Q: What surface of the target does this antibody Fv cover?

A: The target is a STAS/SEC14 domain-containing protein from Pirellulaceae. The Fv covers two helical stretches and their neighbouring loops, where charged side chains mix with hydrophobic ones. Every structure and outcome here is a computed prediction, with no laboratory measurement behind it.

Q: Here is the target: MSAVKFDIIEHPQYVEFITAGDPTEKQWIELLHRIVEELERSGKSRVFVDASNMTTIPDSMVRYRMGIRTGETLSVSARIAVFYPLLKDDNFWETVATNRGALARSGNDRDELLAWLLQDDDRS

And the starting Fv: VH: QITLKESGPTLVKPTQTLTLTCTFSGFSKALDKLGYSWIRQPPGKALEWLALIDWKDEKYNNPSLKSRLTVTKDTSKNQVVLTMTNMDPVDTATYYCARTPFGRSFGYWGQGTLVTVSS VL: DIQMTQSPSSLSTSVGDRVTITCRASQGISNEVAWYQQKPGKAPKLLIYEADFSLSGVASRFSGSGSGTDFTFTISSLQPEDVATYFCQQYGSNSLTFGQGTKLEIK

Predicted structure:
């Protein structure tokens, strides 16, 4: 297990990951791999990442590479919402991931992100 | 629960065509950008990759066996099928199917099926 | 084809010892290496991928390192249940290849 700390909460319709501290790029990659494992294990297709405890923002190259990895890993049959208030309106990761085929959203309003995450999807 | 299971004949005569089916279940559709592969292992020997089919149905075959191998996928049946022509006793091996959730490393494997090629 | 040269081919050592197994790729493959454990009669089990990433549930004594052409798999303190054959695998190309394996035994 990597040094990154996060809690996992399984909800009826989605899996929640709560990050702690400020993850390195390698720790963000480990989080993505754990998300894959939990989606496989649970059979769920919706993931909420609570990054509200972050005190820094990864630089733009990290956000770019993580967007690429997310889009190459998740299909449009999965939804991933990232609650990261420190980013405010910066949607760079979301744009990169979406361009690579993920259904991804980031934002600073938890209730808005949850509403988007839980909406029905007829692409199944 | 994630499963992969190989099925097909366990005894094949030289020159015959082998058809193996891998049936998979328990995988999340959210991860359907992953591939499936066939790997074999002769008794007491190293693993040998045979073929891969990815989520776009693009196919990659081991170049040393390329003309003998066909891989197809039917997601409606949760199946991947390997066909290998002109079997020879040197092809005696345990045949595995595997899924590739992390690049093309093989994170999920079937139990394997031993295929013996003899007269 | 990218050849994976794995060494040693066999190793006999004591419980508690550090075990090191290496693989060399015939050309650069960045970090696209995986390591597997295989016990007799069983399918291989993936332990490490992307050279140094452990799957969830893999014991902390297993680790990997390297990039480019030279890769190392380490067991920090050998346990009795680690008796197995270990394989490296490259996926840096569309033609996937395995090392020949390392049989690990306890003295």
């Amino acid at each position: 297990m990597s040094a990154v700390k996060f809690d996992i909460i399984e909800h009826p319709q989605y899996v929640e990951f709560i990050t702690a501290g400020d993850p390195t790029e390698k720790q963000w990659i480990e989080l993505l791999h754990r998300i894959v494992e939990e989606l496989e294990r649970s059979g769920k297709s919706r993931v909420f990442v609570d990054a509200s405890n972050m005190t820094t923002i990864p630089d733009s190259m990290v956000r770019y590479r993580m967007g690429i990895r997310t889009g190459e890993t998740l299909s449009v049959s999965a939804r991933i919402a990232v609650f990261y208030p420190l980013l405010k309106d910066d949607n760079f990761w979301e744009t990169v991931a979406t361009n690579r085929g993920a259904l991804a959203r980031s934002g600073n309003d938890r209730d808005e992100l949850l509403a988007w995450l839980l909406q029905d999807d007829d692409r199944s | 629960q994630i499963t992969l299971k190989e099925s097909g004949p366990t005894l094949v005569k030289p020159t015959q065509t082998l058809t193996l089916t891998c049936t998979f279940s328990g995988f999340s559709k959210a991860l359907d950008k992953l591939g499936y592969s066939w790997i074999r292992q002769p008794p007491g020997k190293a693993l040998e990759w045979l073929a891969l089919i990815d989520w776009k149905d693009e196919k990659y075959n081991n170049p040393s066996l390329k003309s003998r191998l066909t891989v197809t996928k039917d997601t409606s049946k949760n199946q991947v099928v390997l066909t290998m022509t002109n079997m020879d006793p040197v092809d005696t091996a345990t045949y595995y199917c595997a899924r590739t959730p992390f690049g093309r490393s093989f994170g999920y494997w079937g139990q394997g099926t031993l295929v013996t090629v003899s007269s | 084809d990218i050849q994976m040269t794995q060494s040693p081919s066999s190793l006999s050592t004591s419980v508690g010892d550090r075990v090191t197994i290496t693989c060399r790729a015939s050309q650069g493959i960045s970090n696209e290496v995986a390591w597997y454990q295989q016990k007799p009669g069983k399918a291989p089990k993936l332990l490490i991928y992307e050279a140094d990433f452990s799957l969830s549930g893999v014991a902390s004594r297993f680790s990997g390192s390297g990039s480019g052409t030279d890769f190392t798999f380490t067991i920090s303190s050998l346990q009795p249940e680690d008796v197995a054959t270990y394989f490296c695998q490259q996926y840096g190309s569309n033609s996937l290849t395995f090392g020949q394996g390392t049989k690990l035994e306890i003295k």

How are swaps compared?

A: Each is made on the best design so far, the working design, and judged against it. Numbering runs sequentially along each chain, without an antibody scheme.

Q: VH Lys33, in CDR-H1, hydrogen-bonds to the target backbone at Gly71, Leu74, Arg100 and Gly101, and rests against Leu74 and Ser75. VH K33I: keep or toss, binding-wise?

A: Toss; predicted binding worsens sharply, and no reliable pose emerges. Isoleucine's side chain cannot donate hydrogen bonds to backbone carbonyls, which probably explains the loss.

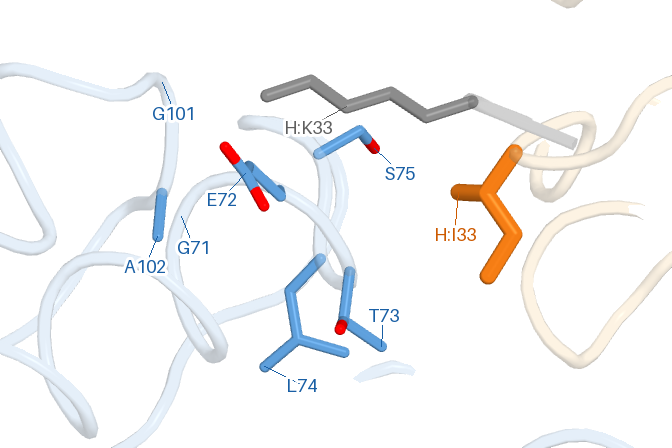
VH K33I overlaid on the earlier pose near target Gly71, Leu74 and Gly101, with the old side chain gray, the new one orange and target residues blue. In every panel, a dashed line is a polar contact in that particular model; only those that persist from model to model count as bonds in the text.

Q: VL Glu50, in CDR-L2, forms a salt bridge with target Arg69. Does VL E50D reduce the hold on the target?

A: Yes, the predicted hold is reduced, and the pose becomes uncertain. Aspartate keeps the charge but is one carbon shorter, so reach may matter.

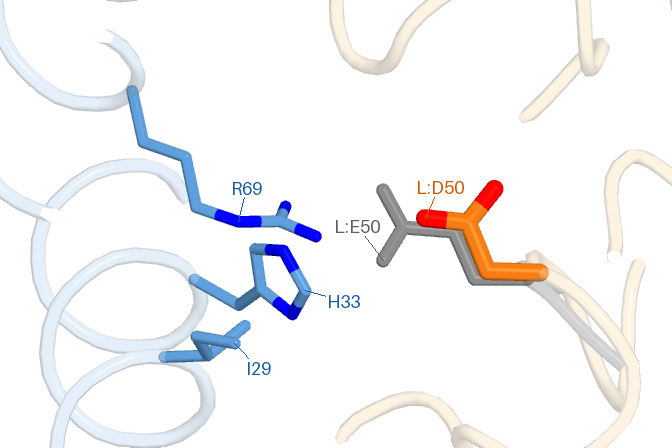
VL E50D overlaid on the earlier pose, with target Ile29, His33 and Arg69.

Q: VH Ser28, in CDR-H1, only grazes target Leu39, Glu40, Gly43 and Lys44. Does VH S28I tighten or loosen the modelled complex?

A: It loosens it, leaving no dependable placement. A branched hydrophobic side chain may sit poorly at this largely polar edge.

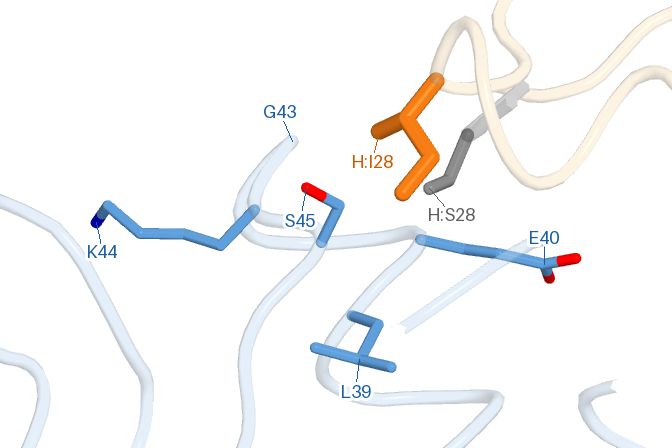
VH S28I beside target Leu39, Glu40, Gly43 and Lys44.

Q: VH Gly26 brushes target Glu40, VH Ser28 skims the same edge, and VH Lys33 bonds to the target backbone. Give me a call on VH G26P, S28P and K33S together: keep, cut or indifferent?

A: Cut; computed binding worsens and the pose is unresolved. Two prolines could constrain CDR-H1 awkwardly, and serine lacks lysine's reach, but this design cannot separate those effects.

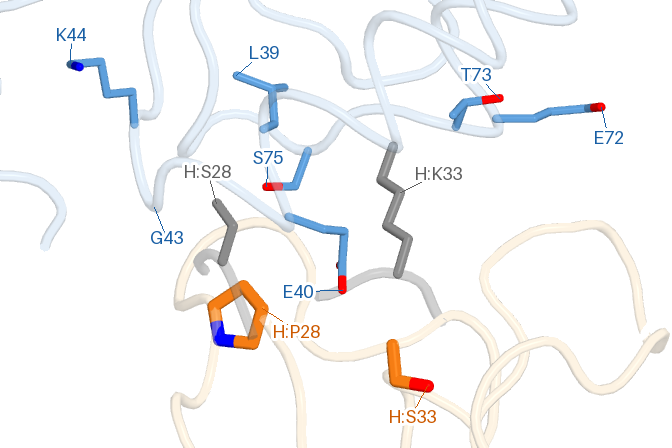
VH K33S and S28P overlaid on the earlier pose, near target Glu40, Lys44 and Ser75.

Q: Claim: VH S28W, replacing that lightly engaged serine near target Leu39 and Lys44, makes a better binder than the working design. Agree or disagree?

A: Disagree; it is predicted to bind far worse, with no trustworthy pose. Tryptophan does more harm than isoleucine, suggesting little tolerance for hydrophobic bulk here.

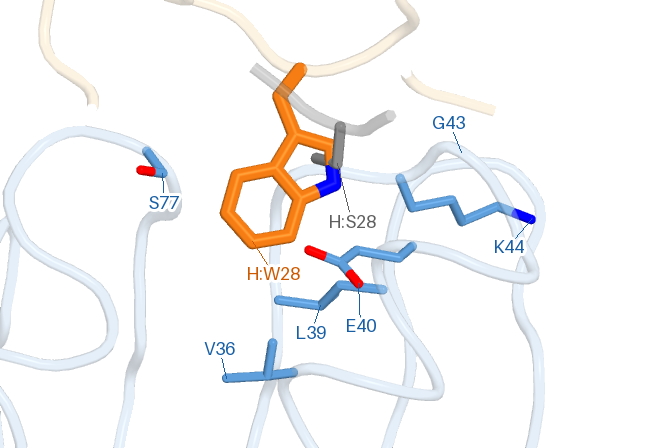
VH S28W with target Leu39, Glu40, Lys44 and Ser77.

Q: VH Lys29, also in CDR-H1, makes only glancing contact with target Ser75 and Ser77. Keep or toss VH K29I?

A: Toss; expected binding worsens, and the Fv cannot be placed with confidence. Such faint starting contacts do not explain the drop.

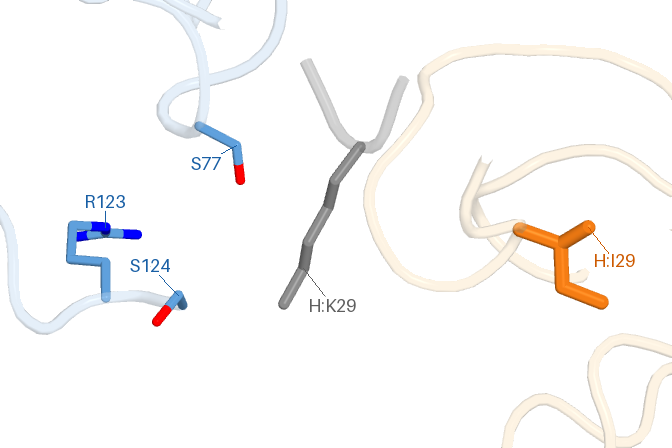
VH K29I overlaid on the earlier pose, with target Ser77, Arg123 and Ser124.

Q: VH Asp32, in the same loop, hydrogen-bonds to target Ser75. Does VH D32Y weaken the hold?

A: No, the predicted hold is about the same, so the start remains the working design. The tyrosine lies against target Val36, Glu40 and Leu74 and bonds to Glu40. Meanwhile VH Leu31 gives up its packing on target Val36 and Glu40 and gains backbone bonding to Ser75. Gains and losses plausibly cancel.

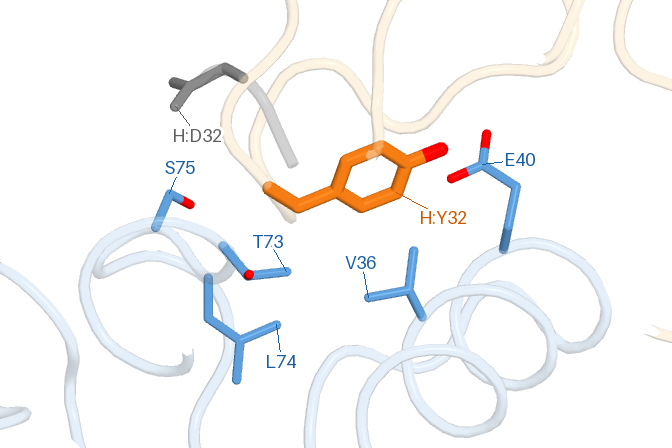
VH D32Y, with the old binder overlaid on the new pose, near target Val36, Glu40, Leu74 and Ser75.

Q: VH K33S alone removes the amine that bonds to the backbone around target Gly71 and Leu74. Does the complex tighten or loosen?

A: The modelled complex loosens greatly and has no settled pose. A short polar side chain seems no substitute for lysine's length and charge. The contacts do not show why the version with two prolines suffers less.

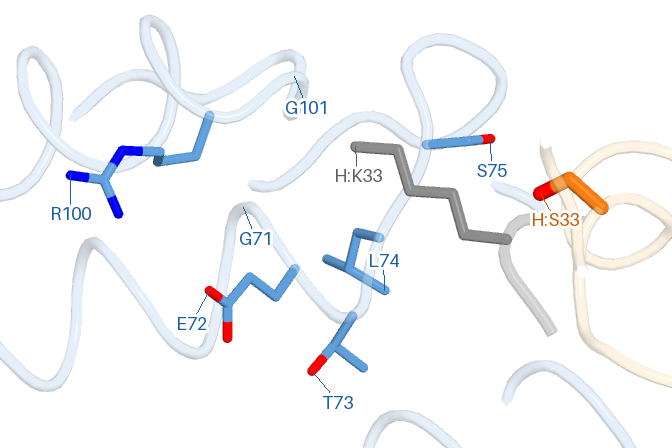
VH K33S overlaid on the earlier pose, with target Gly71, Leu74, Arg100 and Gly101.

Q: VH Pro101, in CDR-H3, has no consistent target contact, while VL Asp52, in CDR-L2, pairs with target Lys26. Your call on VH P101I with VL D52E: keep, cut or indifferent?

A: Keep; predicted binding improves greatly, and both swaps enter the working design. VL Glu52 retains the salt bridge, VH Ile101 still makes no lasting contact, and VH Lys33 lets go of target Leu74. These contacts do not account for the gain. Glutamate's reach or a loop freed of proline might help, but neither swap is isolated.

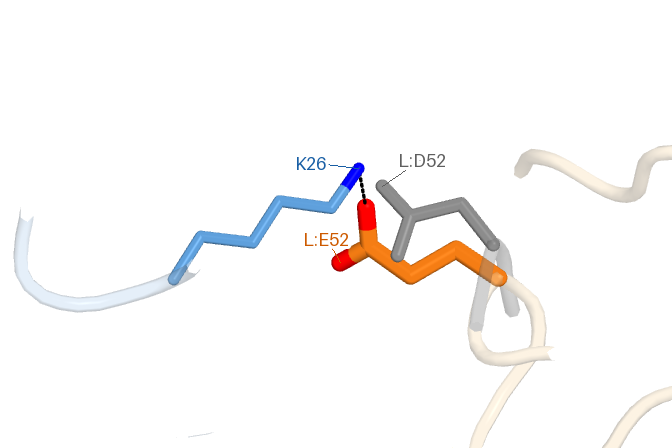
VL D52E beside target Lys26.

Q: In CDR-L2, VL Glu50 bridges to target Arg69 and VL Leu55 just reaches target Glu37. Claim: VL E50W with L55H beats the new working design. Agree?

A: Disagree; computed binding is far worse, with no credible pose. Trading a salt bridge for a bulky ring is a likely cause, though the histidine may contribute.

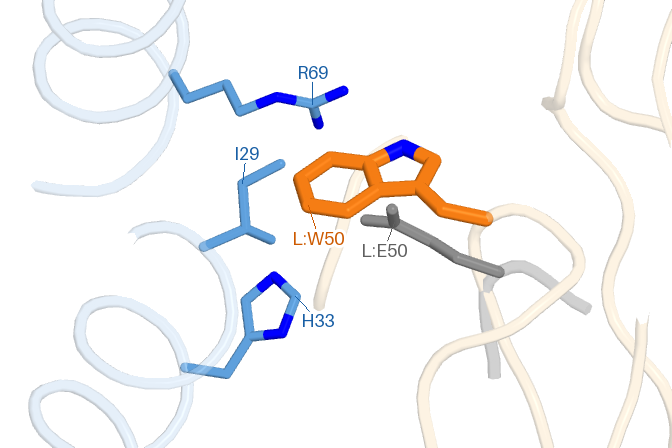
VL E50W with target Ile29, His33 and Arg69.

Q: VH Ala30, in CDR-H1, nestles against target Ser45 and Ala78, and its backbone bonds to Ser75. VH A30Q: keep or toss?

A: Either; predicted binding is essentially unaffected, and alanine stays. Glutamine preserves the target Ser45 and Ser75 contacts and exchanges Ala78 for a hydrogen bond to Ser77, while VH Phe102 picks up target Thr73. It looks like an even trade.

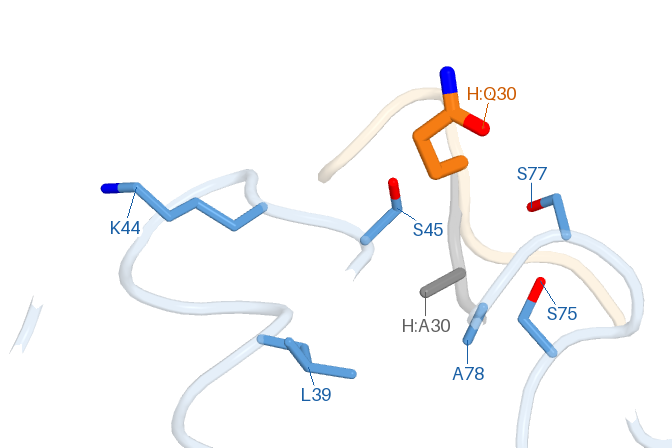
VH A30Q among target Ser45, Ser75, Ser77 and Ala78.

Q: VL Val33, in CDR-L1, makes no regular contact with the target. Does VL V33L reduce the hold?

A: No, the modelled hold hardly changes, and valine stays. Leucine does not engage the target either, which fits a conservative swap outside the interface.

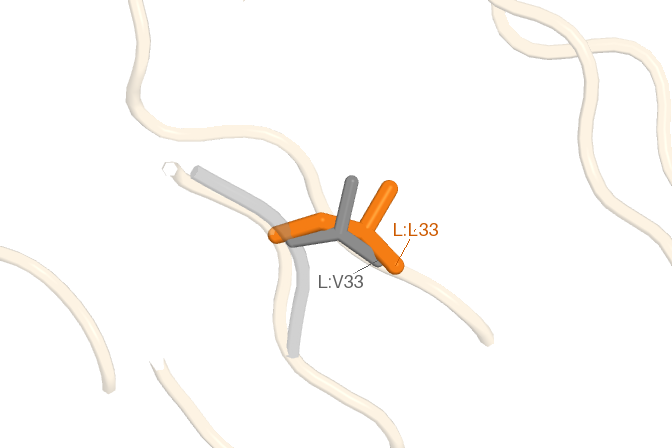
VL V33L, with no target residue near enough to draw.

Q: VL Ser56, in CDR-L2, touches target Arg34 and bonds to Glu37 through both backbone and side chain. VL Glu50 still pairs with target Arg69. Do VL E50D and S56K together tighten or loosen the complex?

A: They loosen the predicted complex severely, leaving its geometry in doubt. VL E50D is already unfavorable alone in the starting Fv. Lysine may add repulsion from target Arg34, but its share is unknown.

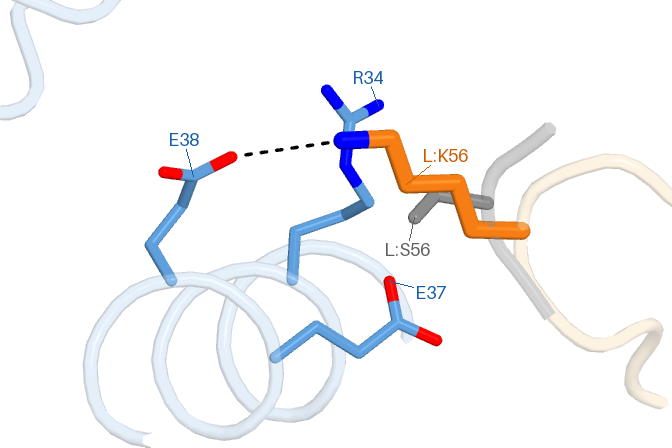
VL S56K near target Arg34, Glu37 and Glu38.

Q: VH Phe102, in CDR-H3, leans on target His33 and Val36. Keep, cut or indifferent on VH F102H?

A: Keep; computed binding improves, and the swap joins the working design. Histidine retains both contacts and adds packing and a hydrogen bond with target Glu37. VH Asp32 also gains a bond to target Ser77, and VH Lys33 recovers target Leu74. A compact polar ring probably suits this partly acidic helix face.

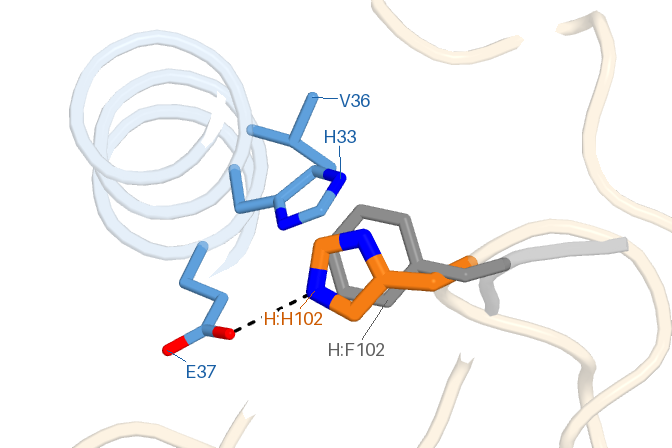
VH F102H against target His33, Val36 and Glu37.

Q: VH Lys33 bonds to the backbone of target Gly71 and Leu74. VH Arg99, in CDR-H3, pairs with target Glu40, and VL Glu50 with target Arg69. Claim: VH K33Y and R99K plus VL E50Q make a better binder. Agree or disagree?

A: Disagree; it is expected to bind far worse. VH Lys99 keeps its salt bridge, but VH Tyr33 shifts to target Thr73, and VL Gln50 only skims target His33 and Arg69. New contacts from VH Ser28 and Ile101 apparently cannot compensate. The two lost charges are plausible culprits, though no swap is isolated.

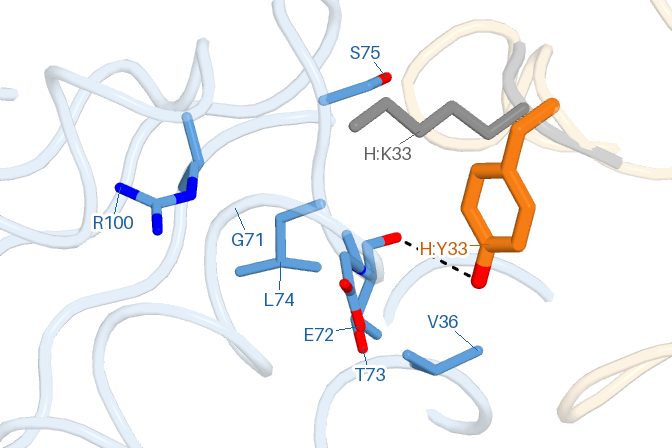
VH K33Y with target Gly71, Thr73, Leu74 and Ser75.

Q: In CDR-H1, VH Phe27 grazes target Glu40, and VH Leu31 covers target Val36, Leu39 and Glu40. VL Ser56 now bonds to target Glu37 through its backbone only. VH F27Y and L31Q with VL S56G: keep or toss?

A: Keep; predicted binding improves, and all three carry forward. VH Gln31 touches target Val36 and hydrogen-bonds to Glu40, VL Gly56 preserves the backbone bond, and VH Tyr27 has no stable contact. VH Ser28 and Lys29 gain bonds to target Glu40 and Gly43 respectively, while VH Asp32 and Lys33 lose theirs to target Ser77 and Gly71. More polar partners for target Glu40 may be the benefit, but the credit belongs to the set.

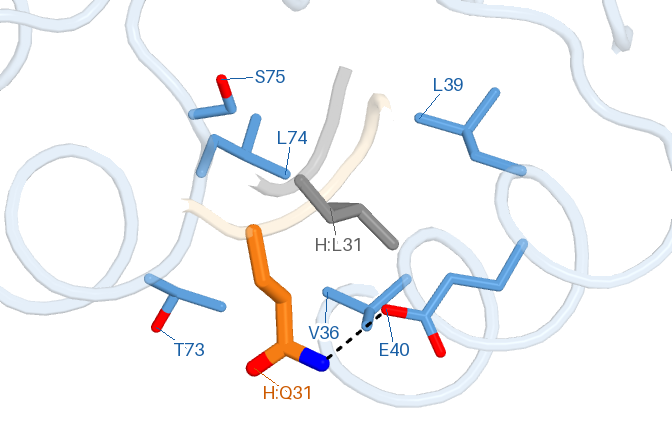
VH L31Q beside target Val36, Leu39 and Glu40.

Q: VH Ala30 now contacts target Val36, Leu39 and Ser75. VH Asp32 bonds to target Ser75 and Val76, and VH His102 meets target His33, Val36 and Glu37. Do VH A30H, D32W and H102Y together reduce the hold?

A: Yes, the predicted hold falls steeply. VH His30 reaches target Lys44, Ser45 and Ala78, VH Trp32 lies on target Leu74 and Ser75, and VH Tyr102 still bonds to target Glu37 but leaves Val36. VH Lys29 loses its contacts from target Gly43 to Ser45. Three larger side chains may push the loops out of place.

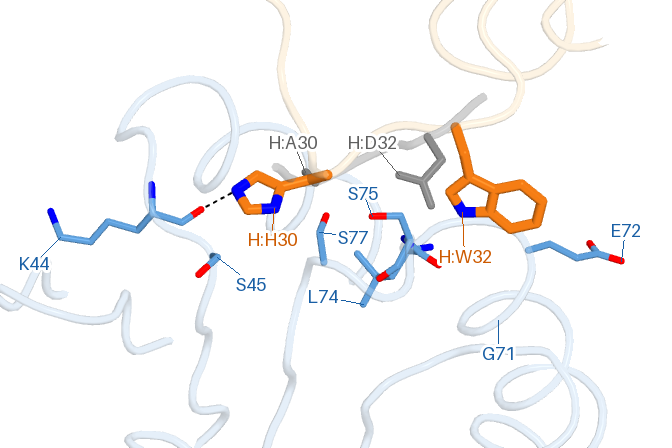
VH A30H and D32W near target Lys44, Ser45, Leu74 and Ser75.

Q: Which design comes out best overall?

A: The one carrying VH F27Y, L31Q, P101I and F102H with VL D52E and S56G. It is predicted to bind far better than the start, with a confidently modelled interface.

Its sequence is: VH: QITLKESGPTLVKPTQTLTLTCTFSGYSKAQDKLGYSWIRQPPGKALEWLALIDWKDEKYNNPSLKSRLTVTKDTSKNQVVLTMTNMDPVDTATYYCARTIHGRSFGYWGQGTLVTVSS VL: DIQMTQSPSSLSTSVGDRVTITCRASQGISNEVAWYQQKPGKAPKLLIYEAEFSLGGVASRFSGSGSGTDFTFTISSLQPEDVATYFCQQYGSNSLTFGQGTKLEIK

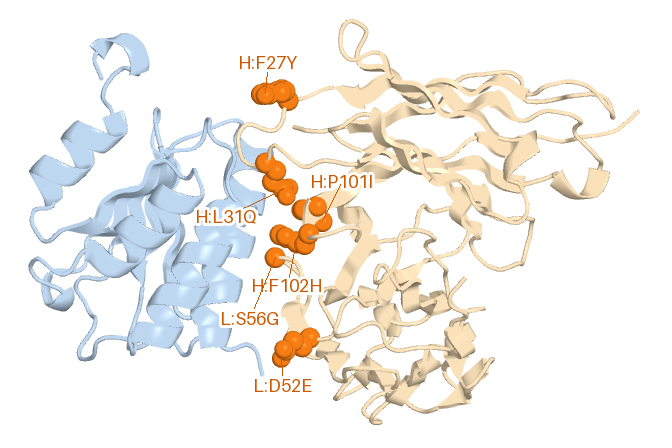
The whole final complex, with the target pale blue, the binder pale orange and side chains that differ from the start as orange spheres.

Q: What does this target want from a binder?

A: The predictions favor polar partners for its acidic helix: VH Ser28, Gln31, Arg99 and Tyr108 around target Glu40, and VH His102 and the VL Gly56 backbone at target Glu37. They favor glutamates at VL 50 and 52, facing target Arg69 and Lys26, with the rings of VL Tyr49 and Phe53 on target His33. VH Ala30 and Asp32 bond to the target loop at Ser75. VH Tyr27, Gln31 and Ile101 and VL Glu52 and Gly56 are supported only as parts of combinations.

The predictions also favor keeping VH Lys33: it is not among the final design's steady contacts, yet every design replacing it fares worse. They disfavor hydrophobic bulk at VH 28, isoleucine at VH 29, a shorter or uncharged residue at VL 50, and enlarging VH 30, 32 and 102 together.